The target is the KEOPS complex subunit Pcc1 from Halobacteriales: MSRPHAATLVFDYADSTAARLVAASVEQELDDIEGDRTHATLTRSEASIEVRVTADDLTALRAGMNTWFSLVEVAESVAEV

The starting antibody Fv, with heavy (H:) and light (L:) chains each numbered sequentially: VH: EVQLQESGPSLVKPSQTLSLTCSVTGVGRKLYIVNWIRKFPGNKFEYMGYIVNSGSTDYNPSLKSRISFTRDTSKNQFYLKLNSVTTEDTATYYCAIDTLPIWGAGTTVTVSS VL: DVVMTQSPVSLPVSLGDQASISCRSSQSLLHSNGNSFLHWFLQKPGQSPKLLIYKASNRESGVPDRFSGSGSGTDFTFKISRVEAEDLGVYFCFQDFHDPITFGGGTKLEIK

In silico complex, binder last:
């Protein structure tokens, strides 16, 4: 079950705590945002997080990227980073 | 001013569960991390893992089968449970916030018959 | 796990001397953004650990400027330009770049 379109969003932070806080907030949203046409996975390492978005088509990919970019921005605001 | 204070028993018997509390005051941020760290005799520190005040946890793989973290947000308290302790779990236990700028004073736990 | 090696284990000094402590990591702590995620703290007898230096060279708020850190990647140095009596205790490095967080074995600063 592979989707033909993918993008990786990378977010860098000042320290590992910032990355951990953002990741924790984003992970809560992963369970709540299950799209029929897109899928996302989160990886945290060092002082960065990666959100890998896969989608059925380019329109769905662009929408998924915008959604996850916005969610990460909200998580950053809550973590005050 | 952020303050952390550990509390719990000073003596636990082998095979029992160690239960500790970290009380946190003065944090002005909505989201933060409480880390658990222990110091063995001989100045050896071991990072045990963390809990976010929202409930997310991460554990050192060396302890993952025996340890759990929980919290009570209404009391600003964070809890550590370590199952099936042995004398090798004798240590001073600390909690610390975020990137470890501020630690509690620690609580010393001896595991002995 | 990343092994953190401190030297010396014990450092006897006279008041007013410079003190220098080495920390070496078994893996690079250098992020592509240029920061090394190596930190230093002090534990005085009977007291809580106190963070002094973060990300190799940055002094934590309220830490006197006689304390400094340097280095990158795998080799790091902590210095006290003029040791004062209040500086007694055990100094530790630690890294939070690789999971899990790991700590050096400590350097005991002793006044002669």
């Amino acid at each position: 079950m592979s989707r033909p379109h993918a993008a990786t969003l990378v977010f860098d932070y000042a320290d590992s705590t910032a990355a951990r806080l953002v990741a924790a907030s984003v992970e809560q949203e992963l369970d709540d945002i299950e799209g029929d046409r897109t899928h996302a996975t989160l990886t945290r390492s060092e002082a960065s997080i990666e959100v890998r978005v896969t989608a059925d088509d380019l329109t769905a990919l662009r929408a998924g990227m915008n959604t996850w970019f916005s969610l990460v921005e909200v998580a950053e605001s809550v973590a005050e980073v | 001013e952020v303050q952390l204070q550990e509390s719990g028993p000073s003596l636990v018997k082998p095979s029992q569960t160690l239960s500790l509390t970290c009380s946190v005051t003065g944090v002005g941020r909505k989201l933060y991390i409480v880390n658990w760290i222990r110091k063995f005799p001989g100045n050896k520190f071991e990072y045990m893992g963390y809990i976010v005040n929202s409930g997310s946890t991460d554990y050192n793989p060396s302890l993952k089968s025996r340890i759990s973290f929980t919290r009570d947000t209404s009391k600003n308290q964070f809890y550590l449970k370590l199952n099936s302790v042995t004398t090798e779990d004798t240590a001073t236990y600390y909690c610390a916030i975020d990137t470890l700028p501020i630690w509690g004073a620690g609580t010393t736990v001896t595991v002995s018959s | 796990d990343v092994v953190m090696t401190q030297s010396p284990v014990s450092l006897p000094v006279s008041l007013g001397d410079q003190a220098s402590i080495s920390c070496r990591s078994s893996q690079s702590l250098l992020h592509s953004n240029g920061n090394s995620f190596l930190h230093w703290f002090l534990q005085k007898p009977g007291q809580s650990p106190k963070l002094l230096i973060y990300k190799a060279s940055n002094r934590e708020s309220g830490v006197p400027d006689r304390f400094s850190g340097s280095g990158s990647g795998t080799d790091f140095t902590f210095k006290i330009s003029r040791v004062e009596a209040e500086d007694l205790g055990v100094y530790f490095c630690f890294q939070d770049f690789h999971d899990p967080i790991t700590f050096g074995g400590g350097t005991k600063l002793e006044i002669k």

All structures here are computed, and every change in binding is a prediction, not a measurement.

Step 1 makes H:Val52→Phe/H:Ser54→Asp in CDR-H2 of the starting design, the first incumbent. The valine grazes target Leu21 and Ala24, and the serine grazes target Gln28. Predicted affinity falls sharply, and the variant cannot be placed reliably. A bulky ring or a new charge may fit poorly against this helix, but their effects cannot be separated.

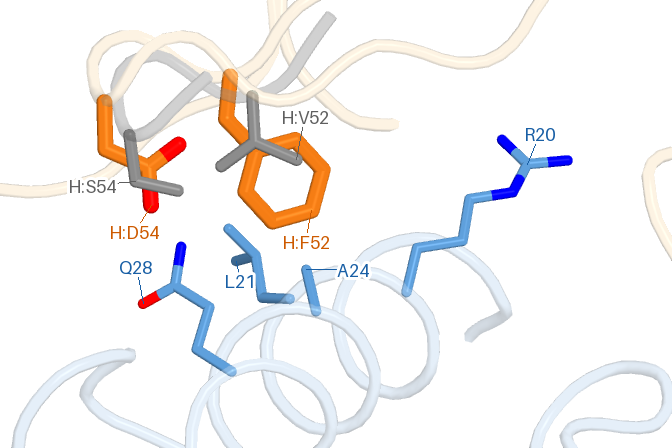
H:Val52→Phe/H:Ser54→Asp near target Leu21, Ala24 and Gln28, with old side chains gray, new ones orange and target residues blue. In every panel, a dashed line is a polar contact in that particular model; the discussion ignores those that don't recur across predictions.

Step 2 tries H:Tyr32→Asp in CDR-H1, where the tyrosine makes only glancing contact with target Leu21. The substitution is predicted to be very harmful and leaves no trustworthy pose. So faint a contact does not explain the loss; the ring may help support its own loop.

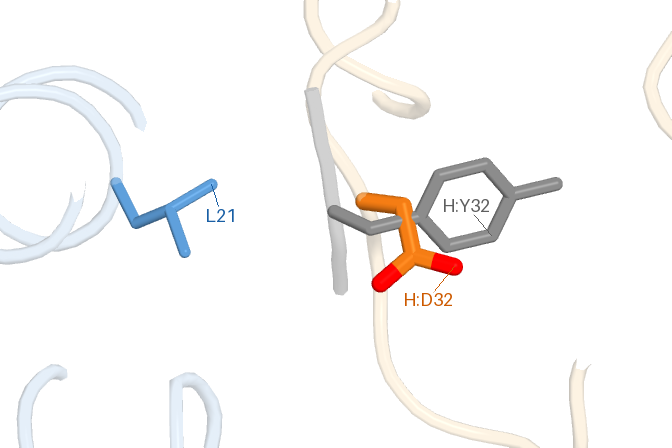
H:Tyr32→Asp near target Leu21, with the variant laid onto the earlier design's pose.

In step 3, L:Phe37→Tyr adds a hydroxyl to a CDR-L1 ring that rests on target Ala14, Asp15 and Ala47. Predicted affinity is essentially unchanged, and the incumbent stays. The tyrosine hydrogen-bonds to the Ala14 backbone and still lies against Ala14 and Asp15, but leaves Ala47. The polar gain and the packing loss may cancel.

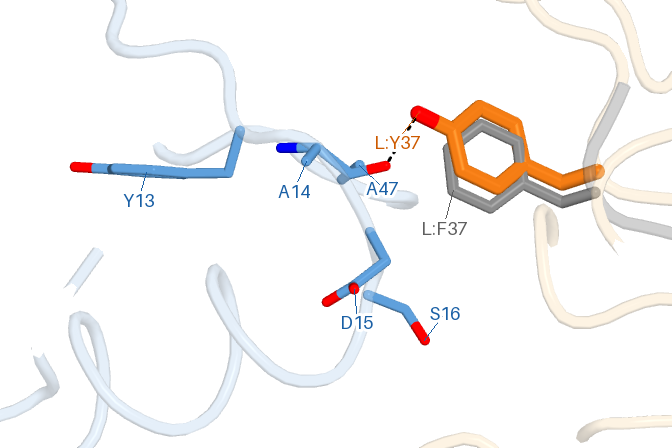
L:Phe37→Tyr with target Ala14, Asp15 and Ala47.

Step 4 makes H:Val52→Met, replacing the valine at the edge of target Leu21 and Ala24. This is predicted to destabilize the complex, and the variant's placement is uncertain. Methionine is also hydrophobic, so its greater length or flexibility is the likelier problem. The incumbent keeps valine.

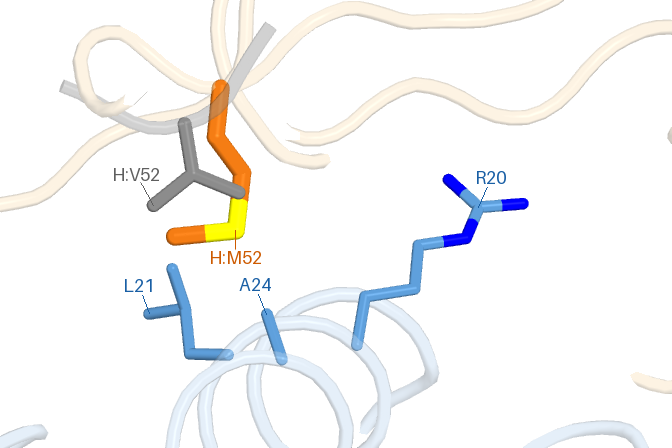
H:Val52→Met near target Arg20, Leu21 and Ala24.

Step 5 combines H:Leu31→Arg/H:Tyr32→Asn. The leucine lies against target Val78, while the tyrosine skims target Leu21. Predicted affinity falls, with no dependable pose to inspect. Both substitutions bring polar groups to hydrophobic target side chains, a plausible mismatch, though either could be responsible.

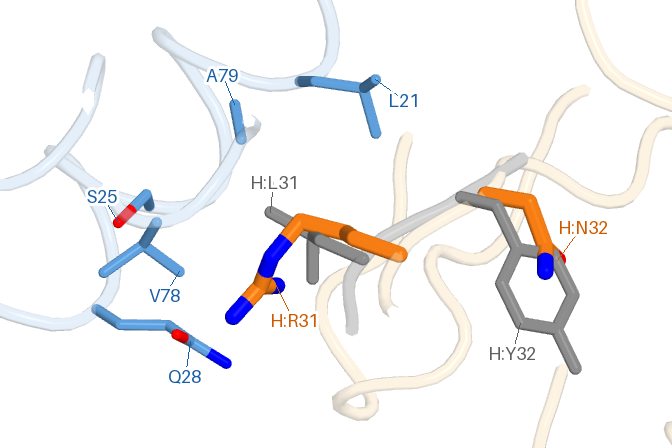
H:Leu31→Arg/H:Tyr32→Asn near target Leu21, Val78 and Ala79.

Step 6 pairs H:Ile33→Trp/L:Phe97→Ala. The isoleucine, in CDR-H1, sits on target Thr17, Arg20 and Leu21, and the CDR-L3 phenylalanine leans on target Glu46. Together they are predicted to destabilize the complex severely, and the binding mode is unresolved. Tryptophan may crowd the helix, alanine may leave the Glu46 loop uncovered, or both.

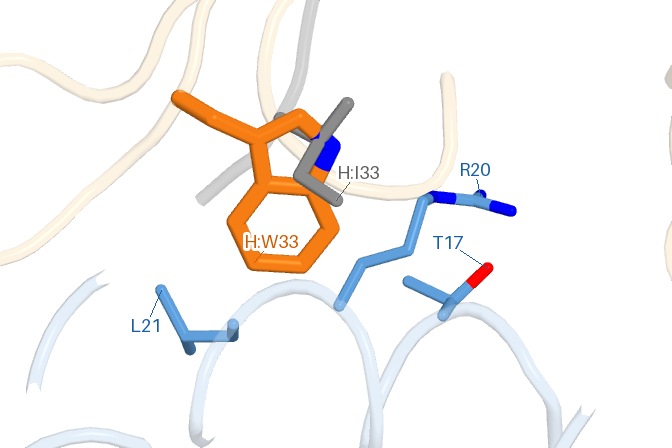
H:Ile33→Trp near target Thr17, Arg20 and Leu21.

Step 7 enlarges two side chains with H:Leu31→Phe/H:Tyr50→Trp. The leucine contacts target Val78, and the CDR-H2 tyrosine lies along target Arg20. Predicted affinity drops steeply, and no credible pose emerges. Larger rings may not fit these spaces, though this variant alone cannot apportion the loss.

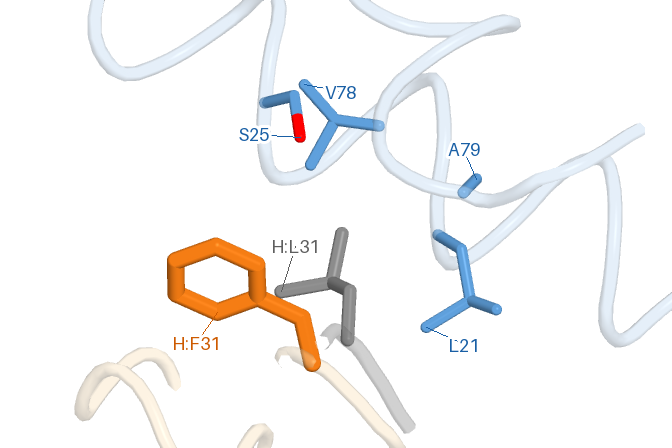
H:Leu31→Phe near target Leu21, Val78 and Ala79, with the variant laid onto the earlier design's pose.

Step 8 makes H:Arg29→Asn in CDR-H1, where the arginine only brushes target Glu80. The complex is predicted to be strongly destabilized, and its geometry is uncertain. The direct contact is too slight to account for this, but Pcc1 is acidic, and the positive charge may attract it over a longer range.

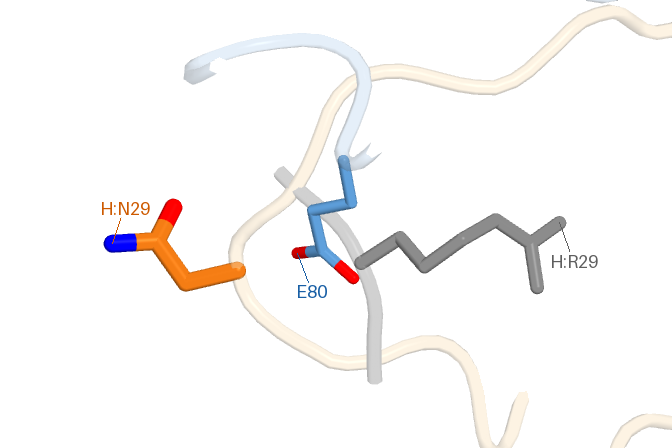
H:Arg29→Asn near target Glu80, with the variant laid onto the earlier design's pose.

Step 9 offers the same position beside target Glu80 a ring, H:Arg29→His. This is predicted to be harmful, though less so than asparagine, and again yields no reliable pose. Histidine is shorter than arginine and mostly neutral, so both results fit a need for charge or reach. The incumbent retains arginine.

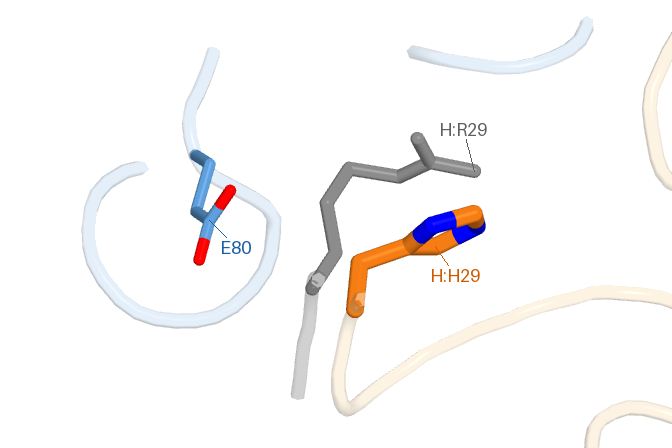
H:Arg29→His near target Glu80.

Step 10, H:Tyr50→Thr, removes the ring that lies along target Arg20. Predicted affinity falls, and the variant has no well-defined placement. An aromatic face is a good partner for an arginine side chain, and threonine is probably too short to supply comparable packing.

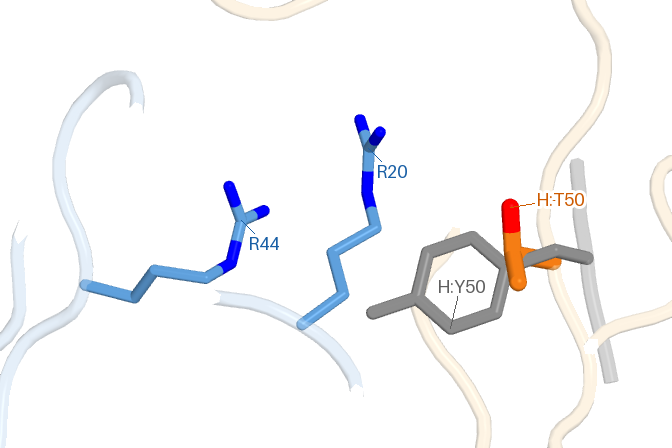
H:Tyr50→Thr near target Arg20 and Arg44.

Step 11 tests H:Leu31→Phe alone, at the contact with target Val78. It is predicted to destabilize the complex, and the pose remains in doubt. Hydrophobicity is apparently not enough here; leucine's shape may matter. The loss is smaller than in step 7, suggesting that H:Tyr50→Trp adds harm of its own in that pair. The starting design is still the incumbent.

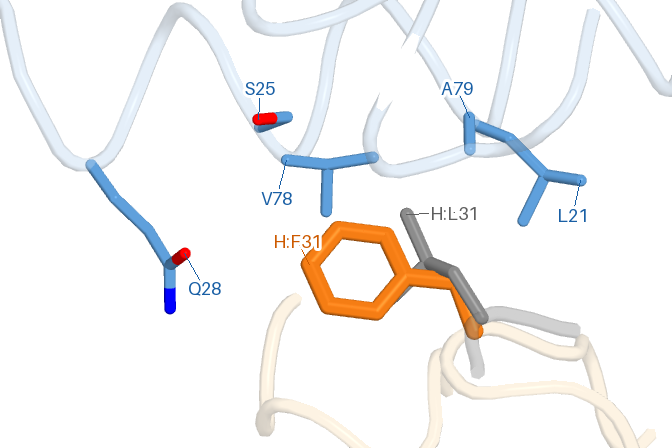
H:Leu31→Phe near target Leu21, Val78 and Ala79.

Step 12 moves to CDR-L1 with L:His31→Gln, where the histidine rests against Asp12 on a target strand. The substitution is predicted to be harmless but no help, and is not kept. Glutamine hydrogen-bonds to the backbone of target Tyr13, while the Asp12 packing disappears, as does a backbone hydrogen bond from L:Asp96 to target Ser16. The exchange seems roughly even.

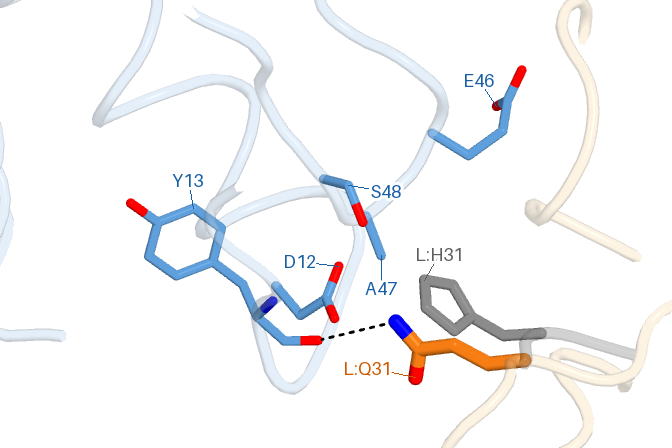
L:His31→Gln with target Asp12, Tyr13 and Ala47.

Step 13 makes H:Ile33→Leu, shifting the branch point of the side chain that sits on target Thr17, Arg20 and Leu21. Predicted affinity rises, and this variant becomes the incumbent. Leucine touches the same residues, but H:Val52 and H:Ser56 now pack against target Ala24. With size and hydrophobicity unchanged, the likely explanation is shape: leucine may let CDR-H2 settle closer to the helix.

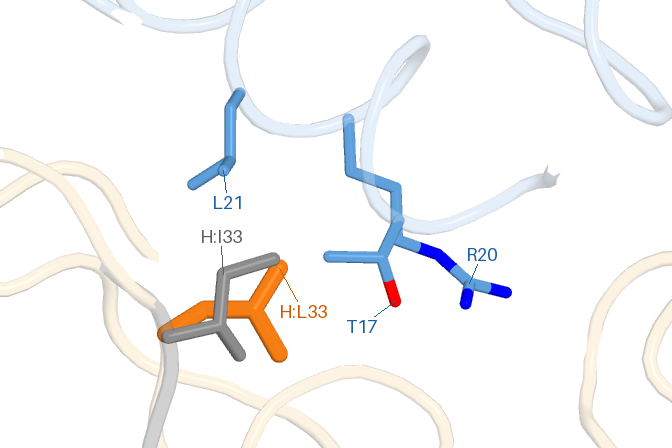
H:Ile33→Leu with target Thr17, Arg20 and Leu21.

Step 14 introduces H:Ser56→Phe/L:Phe97→Leu. The CDR-H2 serine touches target Ala24; in the incumbent, the phenylalanine packs against target Glu46 and shares a backbone-to-backbone hydrogen bond with it. The pair is predicted to stabilize the complex, and both substitutions join H:Leu33 in the new incumbent. H:Phe56 spans target Ala24 and Glu27, while L:Leu97 keeps the Glu46 packing without the hydrogen bond. Elsewhere, L:Asn33 bonds to the backbone of target Tyr13, and L:Asp96 packs against target Ser16. Wider coverage of the helix could contribute, but neither substitution can be credited alone.

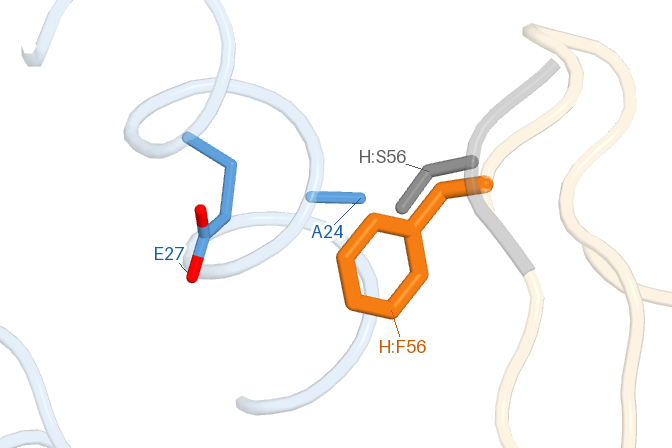
H:Ser56→Phe with target Ala24 and Glu27.

Step 15 makes H:Asp98→Thr in CDR-H3. The aspartate packs against target Thr17 and hydrogen-bonds to it through its own backbone. The substitution is predicted to be harmful and is discarded. Threonine keeps the packing but loses the bond, and neighboring H:Thr99 leaves target Asp15. New contacts elsewhere, including a hydrogen bond from H:Arg29 to the backbone of target Ala79, do not compensate. Since the lost bond uses the main chain, aspartate may serve by holding CDR-H3 in shape.

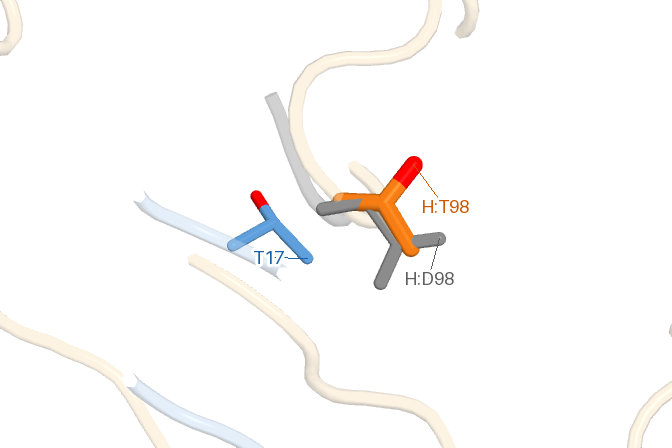
H:Asp98→Thr with target Thr17.

Step 16 combines H:Val52→Ile/L:Asp96→Ser. The valine now packs on target Leu21 and Ala24, and the CDR-L3 aspartate touches and hydrogen-bonds to target Ser16. Predicted affinity falls a long way, so the incumbent stands. Isoleucine retains only Leu21, and serine bonds to Ser16 through its backbone. H:Thr99 gains hydrogen bonds to target Thr17 and packing on Arg20 but leaves Asp15; H:Asp98 loses its Thr17 bond, and L:His31 leaves target Asp12. These scattered changes suggest a shifted binder, which either substitution could cause.

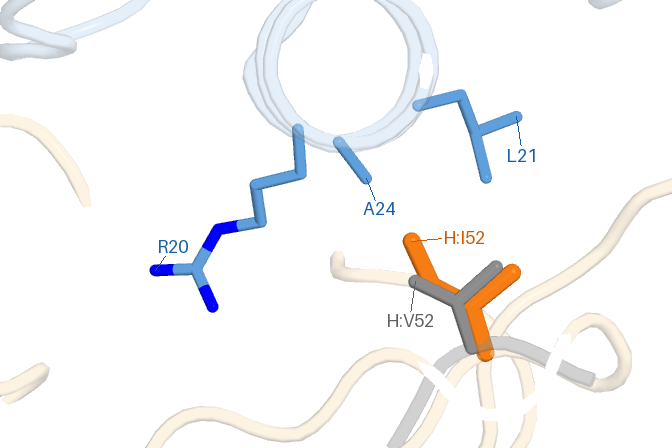
H:Val52→Ile with target Arg20, Leu21 and Ala24.

Step 17 tries H:Phe56→Glu, exchanging the ring over target Ala24 and Glu27 for an acid. The change is predicted to be harmless, with no gain, and phenylalanine stays. Glutamate keeps Ala24 and trades Glu27 for packing and a hydrogen bond with target Gln28, while L:Asn33 loses its bond to target Tyr13. The position does not seem to require a ring, perhaps because a long polar side chain can find a partner of its own.

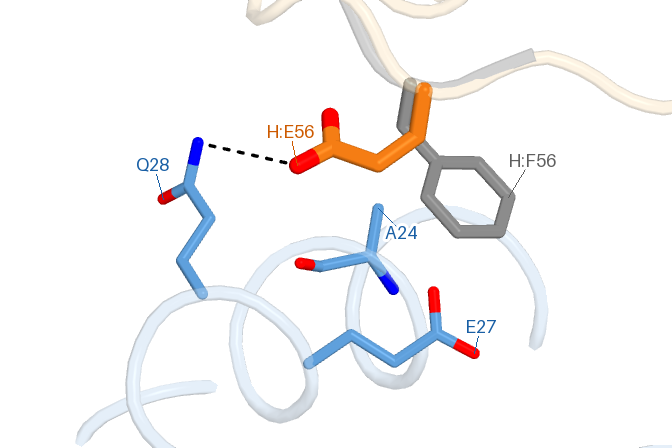
H:Phe56→Glu with target Ala24, Glu27 and Gln28.

Step 18 makes L:His31→Phe. In the incumbent, this histidine packs against target Asp12 and Ala47 and hydrogen-bonds to target Ser48. The substitution is predicted to be very helpful and is carried forward. Phenylalanine gives up the Ser48 bond but covers Asp12, Glu46 and Ala47. L:Ser32 gains a hydrogen bond to Asp12 and L:Phe37 packs on target Ser16, although L:Asn33 loses its Tyr13 bond. Given that glutamine made little difference in an earlier background, broad nonpolar packing probably matters more here than hydrogen bonding, despite the nearby acids.

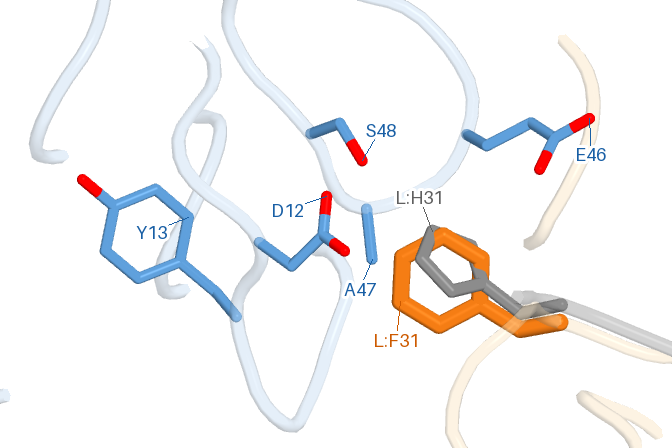
L:His31→Phe with target Asp12, Glu46, Ala47 and Ser48.

The best design overall carries H:Ile33→Leu/H:Ser56→Phe/L:His31→Phe/L:Phe97→Leu. Its predicted affinity is far above that of the start, and its interface is modelled with confidence: VH: EVQLQESGPSLVKPSQTLSLTCSVTGVGRKLYLVNWIRKFPGNKFEYMGYIVNSGFTDYNPSLKSRISFTRDTSKNQFYLKLNSVTTEDTATYYCAIDTLPIWGAGTTVTVSS VL: DVVMTQSPVSLPVSLGDQASISCRSSQSLLFSNGNSFLHWFLQKPGQSPKLLIYKASNRESGVPDRFSGSGSGTDFTFKISRVEAEDLGVYFCFQDLHDPITFGGGTKLEIK

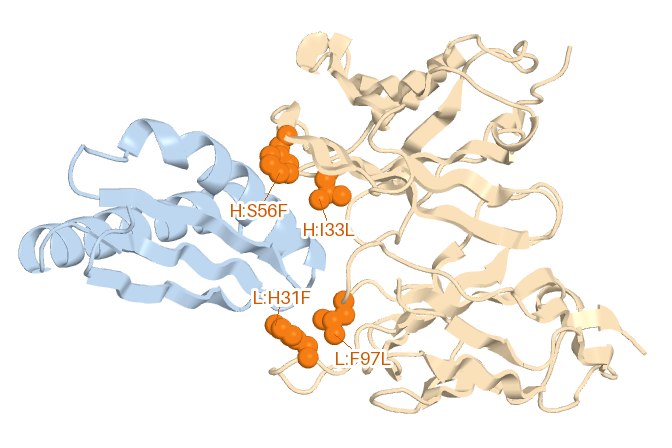
The whole final complex, with the target pale blue, the binder pale orange and side chains that differ from the start as orange spheres.

On the target's helical face, from Thr17 to Ala24 and across to Val78 and Ala79, the predictions favor closely fitted aliphatic side chains: H:Leu31, H:Leu33 and H:Val52. H:Tyr50 supplies the ring against target Arg20. Farther along the helix, H:56 accepts either phenylalanine or glutamate.

At target Asp12, Glu46 and Ala47, they favor a nonpolar ring at L:31, the substitution with the largest predicted gain. L:37 accepts phenylalanine or tyrosine, and either leucine or phenylalanine at L:97 can pack against Glu46.

Polar contacts complete the modelled interface. H:Asp98 and H:Thr99 hold target Thr17 through backbone hydrogen bonds, L:Asp96 bonds to Ser16, and L:Lys55 bonds to the Ala14 backbone. L:Asp99 forms salt bridges with target Arg20 and Arg44, and H:Asp58 also pairs with Arg44. Of these binder residues, only H:Asp98 is tested alone, and aspartate is preferred to threonine.

The predictions argue against enlarging H:31 or H:52 and against replacing H:Tyr50 with either a small residue or, less certainly, tryptophan. They also favor keeping H:Arg29 and H:Tyr32, whose slight contacts understate the predicted cost of replacing them. An added hydrogen bond is not enough by itself: on this target, the predicted gains accompany broader packing with the Thr17 bonds left intact.